An isoleucine sat on a loop of the iron transporter from Fastidiosibacteraceae, next to a proline, offering a small greasy patch to an approaching protein. That transporter was the target, and the binder was a nanobody.

Target sequence: MNIKTKQNYKILGFNDNCPRNYMQKLLSLGFIPGETFYIAKKALFGNPYHISIKNFSVSLRKSEILYMQVQAL

Starting nanobody: QVQLVESGGGVVQPGRSLRLSCAASGFTFSLSIMGWYRQAPGKQRELVARIFNLGGSTNYADSVKGRFTISRDNSKNTMYLQMNSLKPEDTAVYYCAALVQYGHGKFDYHWGQGTQVTVSS

Here is the predicted structure of the unmutated complex.
């Protein structure tokens, strides 16, 4: 999957390989099916990605983003 | 069969209070993230408040923070919205919503039919 910066995404759900405890963490951070987030930029070596969700920022590694089923907007 | 039934809507004067209830059945209520949404005429449906299944944490729209309180009673499969200090801008149809998990990482939203709240003098 090709993750692009300066891109909005809609969360559809989570992939089968996402651990249950990590799914709960992502939900608690606001990554809830039906919501949108914006990938603003990535670090010099490609990780982490800087993400805006609602009105705050969070950093996720590519592997963490790939736990989610998303739709580019 | 998932069912969400809202109650408690009505017509009230500005500054008064209402309490909405959402009775739920047909899914495991205690495991679902629940929420209240509203839609005013000519506007998009917007999130008002959300309450998580684990830990009971809540989110509120900025426009209602400090005035509205979402709560849940898992023993009664019921979610509530206490709406205090109501303003004309709160006039809308209020919808109960459930985010129901059907499998690992798989969720669907289910909606009630809505209850009208009208705040006018």
């Amino acid at each position: 999957m090709n993750i692009k910066t300066k891109q909005n995404y809609k969360i559809l759900g989570f992939n089968d390989n996402c651990p249950r405890n990590y799914m709960q963490k992502l939900l608690s951070l606001g990554f809830i099916p039906g919501e949108t987030f914006y990938i603003a930029k990535k670090a010099l070596f490609g990780n982490p990605y800087h993400i805006s969700i609602k009105n705050f920022s969070v950093s996720l590694r590519k592997s963490e983003i790939l736990y989610m089923q998303v739709q580019a907007l | 069969q998932v069912q969400l039934v809202e109650s408690g809507g009505g017509v009230v004067q500005p500054g008064r209070s209402l309490r909405l209830s959402c009775a739920a059945s047909g899914f495991t209520f205690s495991l679902s993230i629940m929420g209240w949404y509203r839609q005013a005429p000519g506007k998009q449906r917007e999130l008002v408040a959300r309450i998580f299944n684990l830990g009971g944490s809540t989110n509120y729209a900025d426009s209602v923070k400090g005035r509205f309180t979402i709560s849940r009673d898992n023993s009664k499969n019921t979610m509530y919205l206490q709406m205090n200090s109501l303003k004309p801008e709160d006039t809308a149809v209020y919808y109960c919503a459930a985010l129901v998990q059907y499998g690992h990482g798989k969720f669907d939203y289910h909606w009630g039919q809505g209850t009208q709240v009208t705040v006018s003098s």

Every structure and outcome here was predicted, and none was measured. Numbering runs sequentially along each chain and follows no antibody scheme.

The isoleucine was the target's Ile32. From the nanobody's CDR2 loop, Arg50 and Phe52 rested against it, and Arg50 also formed a salt bridge with target Glu35. The CDR3 loop covered target Phe14, Met23 and Pro33. This design was the first lead, and all mutations were made in the nanobody.

## Candidate 1: positions 52, 59 and 99

Isoleucine in place of Phe52, lysine in place of Asn59 and valine in place of Leu99 scored far below the starting design. Phe52 had lain against target Ser28 and Ile32, and Leu99 against target Pro33, while Asn59 had no steady partner. No reliable binding arrangement emerged, perhaps because two hydrophobic side chains shrank at once.

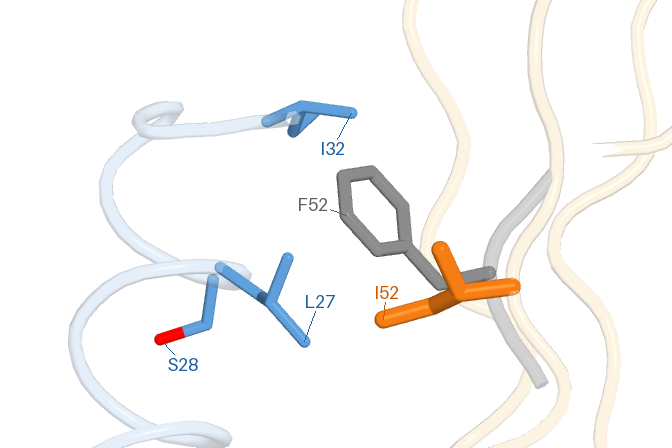
Isoleucine in place of Phe52, overlaid on the earlier pose, with the old side chain gray, the new one orange and target Leu27, Ser28 and Ile32 blue. Throughout, dashed lines are the polar contacts of just the one model drawn; the text counts only contacts that most of the models share.

## Candidate 2: positions 33, 99 and 109

With leucine in place of Ile33 and aspartate in place of both Leu99 and Tyr109, the design scored far below the current lead. Leu99 had touched target Pro33, and Tyr109 had hydrogen-bonded to that proline's backbone. The mutant could not be placed confidently, plausibly because burying carboxylates on a nonpolar patch is costly.

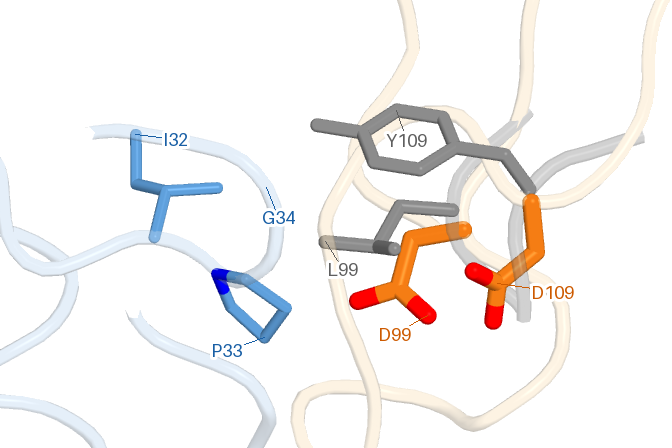
Aspartates in place of Leu99 and Tyr109, overlaid on the earlier pose near target Ile32 and Pro33.

## Candidate 3: positions 59, 105 and 107

Aspartate in place of Asn59, methionine in place of Gly105 and tryptophan in place of Phe107 scored far below the current lead. Gly105 had shared a backbone hydrogen bond with target Phe14, and Phe107 had nestled among target Phe14, Met23 and Pro33. Extra bulk may have disturbed that fit, but the new complex was too uncertain to tell.

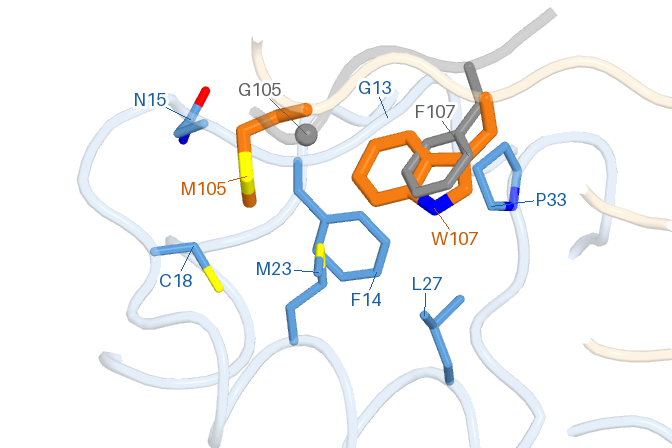
Tryptophan in place of Phe107 and methionine in place of Gly105, near target Phe14, Met23 and Pro33.

## Candidate 4: positions 33, 53 and 54

Next came valine in place of Ile33, proline in place of Asn53 and glycine in place of Leu54, which scored below the current lead. Ile33, in CDR1, had grazed target Leu27. Asn53 had brushed target Gln24, and Leu54 had leaned on it. Losing the leucine may have mattered, though there was no dependable structure to check.

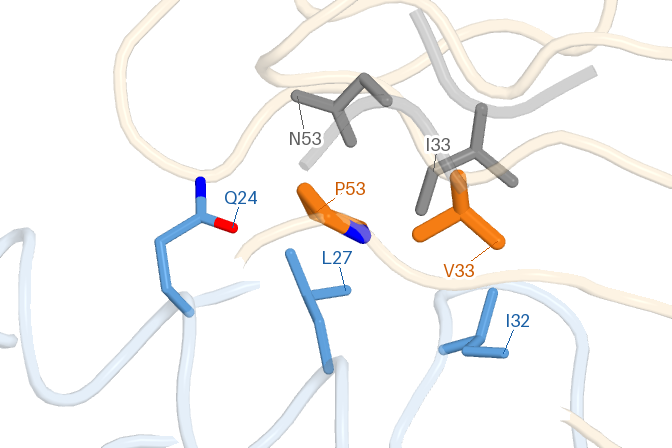
Valine in place of Ile33 and proline in place of Asn53, near target Gln24, Leu27 and Ile32.

## Candidate 5: positions 52, 54 and 105

A candidate with isoleucine in place of Phe52, arginine in place of Leu54 and threonine in place of Gly105 scored below the current lead. Both CDR2 positions kept their partners, and Thr105 hydrogen-bonded to target Asp16 as well as the backbone of target Phe14. These contacts did not explain the decline.

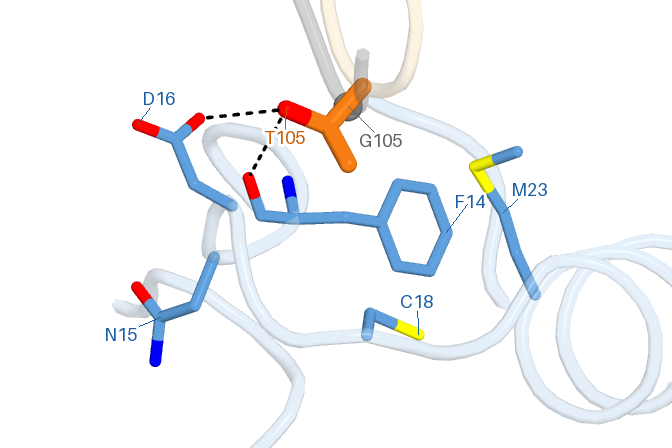
Threonine in place of Gly105, beside target Phe14, Asn15 and Asp16.

## Candidate 6: positions 53, 57 and 59

Proline in place of Asn53, arginine in place of Ser57 and threonine in place of Asn59 scored above the current lead. Where serine had found no steady partner, the longer Arg57 hydrogen-bonded to the backbone of target Ser28. The nanobody's Lys106 also gained a hydrogen bond to target Gln69. Pro53 and Thr59 made no lasting contact, though proline may have stiffened CDR2. All three mutations were carried forward.

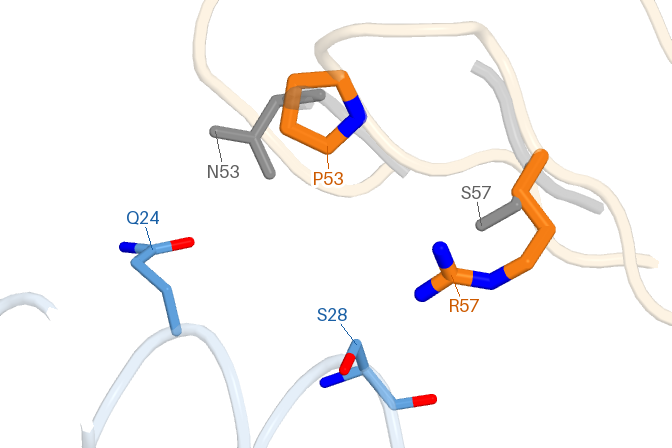
Arginine in place of Ser57 and proline in place of Asn53, near target Gln24 and Ser28.

## Candidate 7: positions 52, 55 and 106

Tyrosine in place of Phe52, leucine in place of Gly55 and arginine in place of Lys106 scored far below the new lead. Tyr52 kept target Ile32, touched target Ser28 and hydrogen-bonded to the backbone of target Leu27. Leu55 found no steady partner, and Arg106 traded target Gln69 for a salt bridge with target Asp16. The contacts looked reasonable and left the drop unexplained.

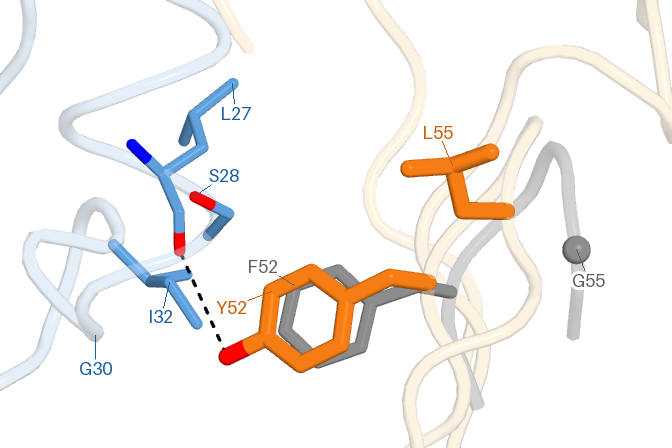
Tyrosine in place of Phe52 and leucine in place of Gly55, near target Leu27, Ser28 and Ile32.

## Candidate 8: positions 52, 57 and 106

Given isoleucine in place of Phe52, threonine in place of Arg57 and asparagine in place of Lys106, the nanobody scored below the current lead. Packing against target Ile32 and hydrogen bonds to target Ser28 and Gln69 all faded to glancing contacts. The shorter side chains probably lacked the reach.

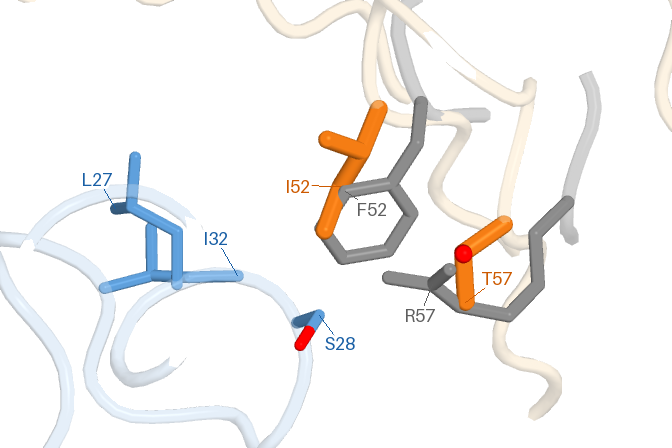
Isoleucine in place of Phe52 and threonine in place of Arg57, near target Ser28 and Ile32.

## Candidate 9: positions 33, 59 and 104

Valine in place of Ile33, asparagine in place of Thr59 and tyrosine in place of His104 together scored far below the current lead. His104 had hydrogen-bonded to the backbone of target Asp16 and Cys18, an arrangement the longer tyrosine probably could not copy. The prediction did not settle on a complex.

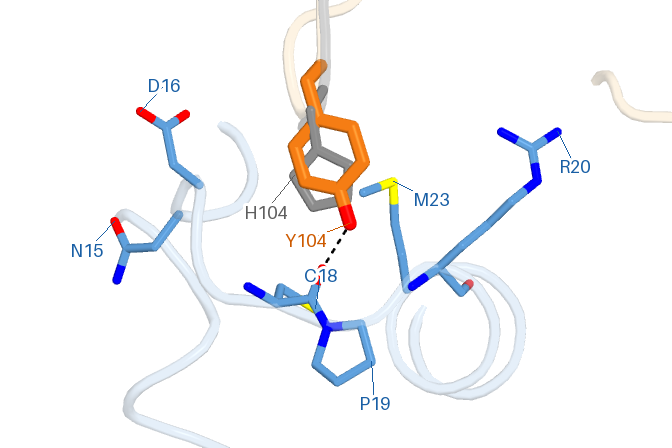
Tyrosine in place of His104, near target Asp16, Cys18 and Arg20.

## Candidate 10: positions 57, 105 and 107

This candidate carried valine in place of Arg57, arginine in place of Gly105 and tyrosine in place of Phe107, and it scored far below the current lead. Valine's side chain could not replace the hydrogen bond to target Ser28, and the other mutations brought polar bulk toward target Phe14. Either could have hurt, but the new contacts were unresolved.

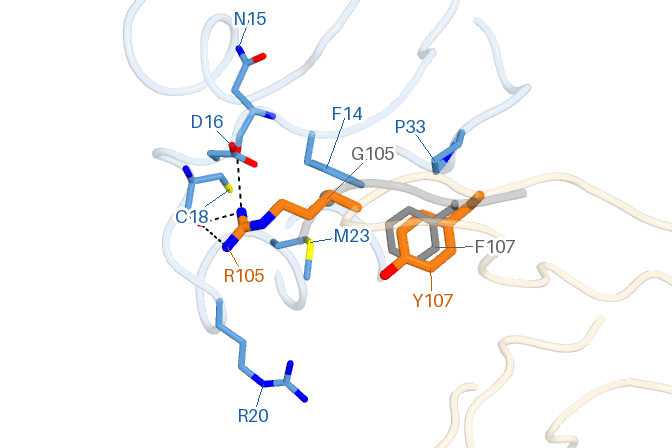
Arginine in place of Gly105 and tyrosine in place of Phe107, near target Phe14, Met23 and Pro33.

## Candidate 11: positions 57 and 99

Threonine in place of Arg57 with lysine in place of Leu99 scored far below the current lead. The pair removed the arginine that reached target Ser28 and put a charge where leucine had met target Pro33. No convincing fit appeared, consistent with that patch preferring a nonpolar neighbor.

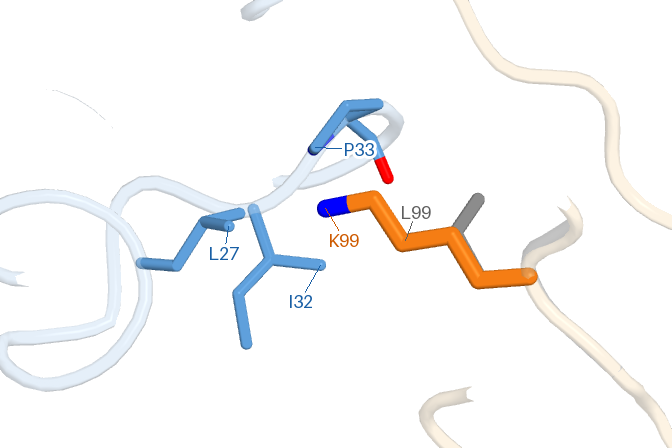
Lysine in place of Leu99, overlaid on the earlier pose near target Ile32 and Pro33.

## Candidate 12: positions 33, 50 and 105

With valine in place of Ile33, asparagine in place of Arg50 and alanine in place of Gly105, the design scored far below the current lead. The nanobody shifted, with Val33 meeting target Ile32 and Ala105 resting on target Phe14. Asn50 held nothing steadily, so the salt bridge to target Glu35 vanished. Hydrogen bonds to target Phe14, Ser28 and Gln69 went too, losses that likely outweighed the new packing.

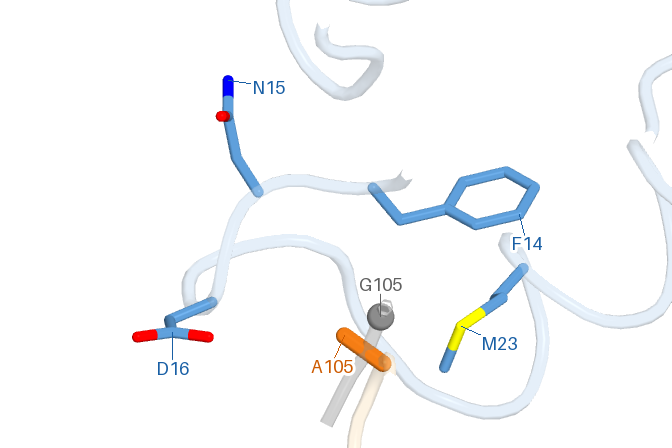
Alanine in place of Gly105, near target Phe14, Asn15 and Asp16.

## Candidate 13: positions 99 and 106

Tyrosine in place of Leu99 and leucine in place of Lys106 scored far below the current lead. The ring may have been too large for leucine's spot beside target Pro33, and Leu106 lacked an amine to offer target Gln69. Where this nanobody would sit was unclear.

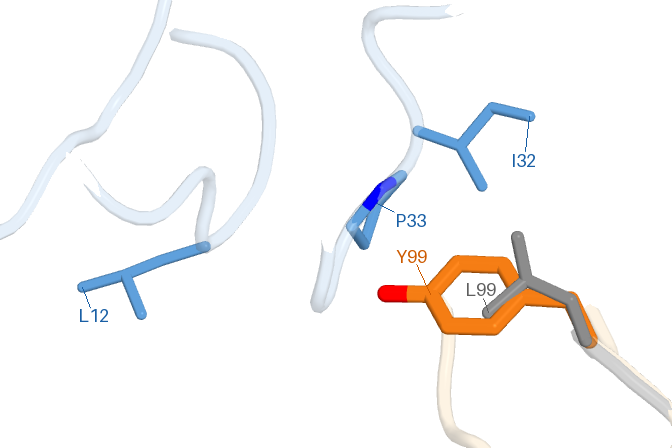
Tyrosine in place of Leu99, overlaid on the earlier pose near target Leu12, Ile32 and Pro33.

## Candidate 14: positions 50, 52 and 105

The combination of histidine in place of Arg50, tyrosine in place of Phe52 and lysine in place of Gly105 scored far below the current lead. Histidine, shorter and mostly uncharged, probably could not sustain the salt bridge to target Glu35, and lysine may have crowded target Phe14. No trustworthy complex was available to confirm either idea.

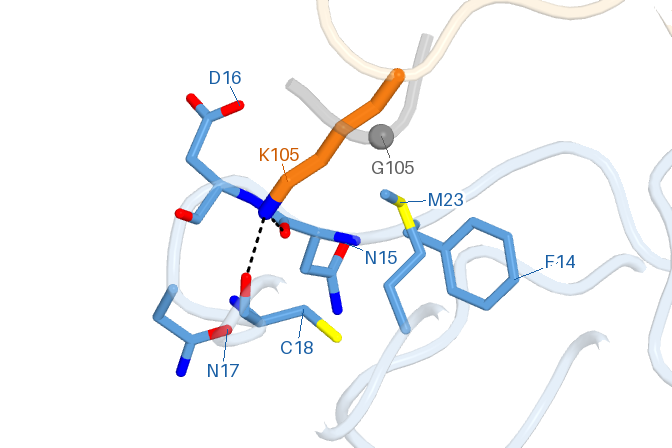
Lysine in place of Gly105, near target Phe14, Asn15 and Asp16.

## Candidate 15: positions 33, 52 and 55

Valine in place of Ile33, tyrosine in place of Phe52 and leucine in place of Gly55 scored far above the current lead. Position 33 went from grazing target Leu27 to resting on target Ile32. The ring at 52 left that isoleucine for target Ser28, Gly30 and Phe56. Leu55 and Pro53 closed around target Ser28, and the nanobody's Leu31 gained a backbone hydrogen bond to target Gln24. In exchange, Arg57, Leu99 and Gly105 gave up their earlier interactions with target Ser28, Pro33 and Phe14.

All three mutations were kept. Each had appeared in losing candidates, and candidate 7 had shared two, so the gain seemed to need the combination. Perhaps the smaller valine let the tyrosine and leucine settle differently.

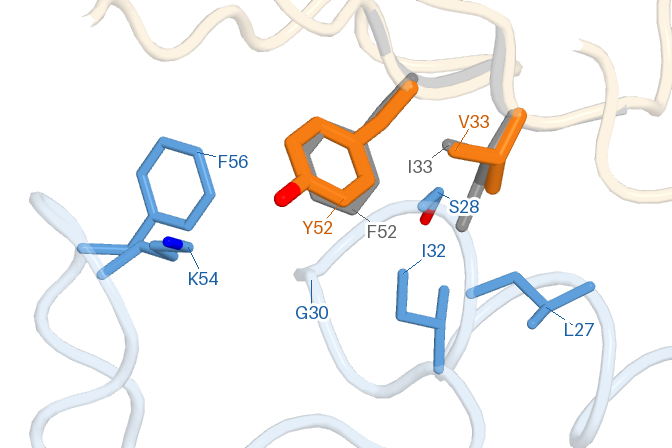
Tyrosine in place of Phe52 and valine in place of Ile33, with the old binder overlaid on the new pose, near target Ser28, Gly30, Ile32 and Phe56.

## Candidate 16: positions 50 and 107

Asparagine in place of Arg50 plus aspartate in place of Phe107 scored far below the new lead. One mutation removed the charged partner of target Glu35. The other put an acid where a ring had covered target Phe14, Met23, Leu27 and Pro33. Both were plausible reasons why no credible complex emerged.

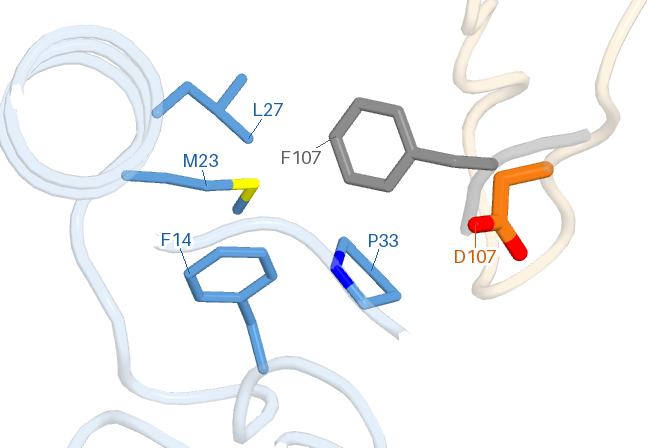
Aspartate in place of Phe107, overlaid on the earlier pose near target Phe14, Met23, Leu27 and Pro33.

## Candidate 17: positions 105 and 109

With proline in place of Gly105 and tryptophan in place of Tyr109, the nanobody scored above the current lead. Gly105 had by then only skimmed the surface, whereas Pro105 lay against target Phe14, Asn15 and Asp16. Trp109 firmed up a faint contact with target Ile32. His104 shifted its packing from target Asp16 to Arg20, and Phe107 left target Pro33. With glycine's backbone hydrogen bond already gone, proline may have added packing at little cost. Both mutations were carried forward.

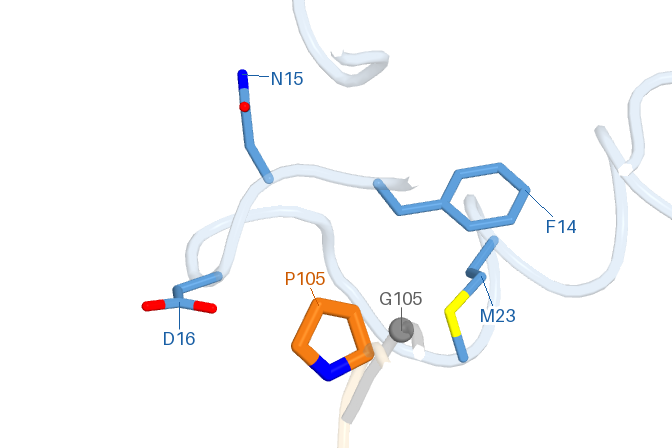
Proline in place of Gly105, beside target Phe14, Asn15 and Asp16.

## Candidate 18: positions 52 and 57

Isoleucine in place of Tyr52 and serine in place of Arg57 scored far below the current lead. Both old side chains had leaned on target Phe56, and Arg57 had come to hydrogen-bond with the backbone of target Leu29. The smaller replacements probably could not span those distances, and the binding geometry became uncertain.

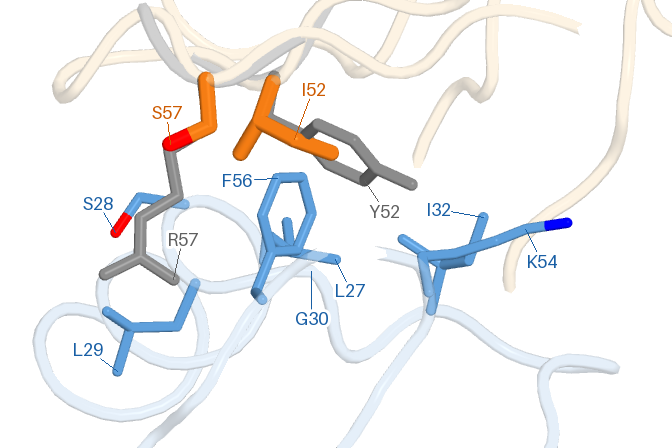
Isoleucine in place of Tyr52 and serine in place of Arg57, overlaid on the earlier pose near target Ser28, Leu29 and Phe56.

## Candidate 19: positions 53 and 99

A design with glycine in place of Pro53 and arginine in place of Leu99 scored far below the current lead. Pro53 had sat against target Ser28, and Leu99 against target Ile32. A looser CDR2 or a charge on the greasy patch could explain why it found no clear position.

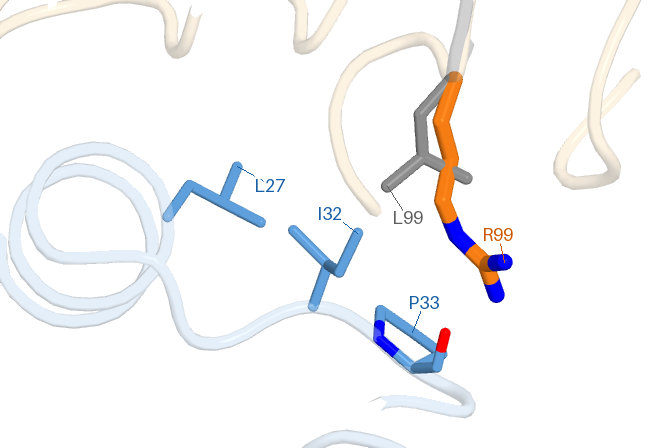
Arginine in place of Leu99, overlaid on the earlier pose near target Leu27, Ile32 and Pro33.

## The design and its target

Candidate 17 was the best overall, scoring far above the start with a confidently predicted interface. It carried Val33, Tyr52, Pro53, Leu55, Arg57, Thr59, Pro105 and Trp109.

Final nanobody: QVQLVESGGGVVQPGRSLRLSCAASGFTFSLSVMGWYRQAPGKQRELVARIYPLLGRTTYADSVKGRFTISRDNSKNTMYLQMNSLKPEDTAVYYCAALVQYGHPKFDWHWGQGTQVTVSS

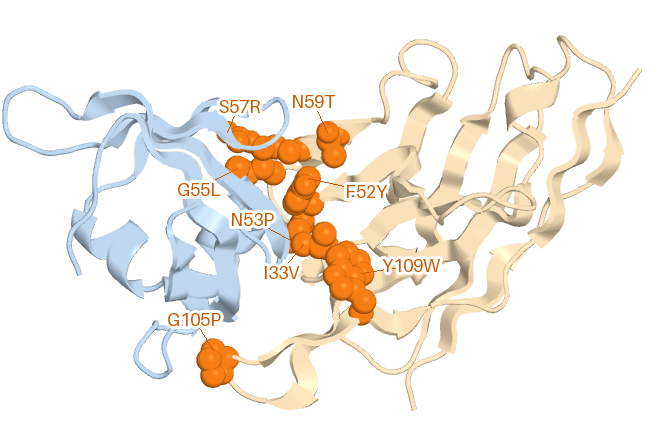
The final complex, with the target pale blue, the binder pale orange and side chains that differ from the start as orange spheres.

The predictions favored a nonpolar surround for target Ile32, supplied by the binder's Val33, Leu99 and Trp109, with Arg50 alongside to pair with target Glu35. In CDR2, they favored an aromatic ring at 52 and a long arginine at 57, together covering target Ser28 to Gly30 and Phe56. Pro53 and Leu54 added packing against target Ser28, and Thr59 a hydrogen bond to target Asn55. In CDR3, the preferred set was His104 for backbone hydrogen bonds to target Asp16 and Cys18, compact Pro105 beside target Phe14, and Phe107 over target Phe14, Met23 and Leu27.

The predictions disfavored candidates with a charge at binder positions 99 or 107, a long side chain at 105, isoleucine at 52, a shortened side chain at 57, or a replacement for Arg50. Because mutations always came in groups, these preferences were inferences about combinations, and a residue seen in a losing candidate could still suit this target with different neighbors.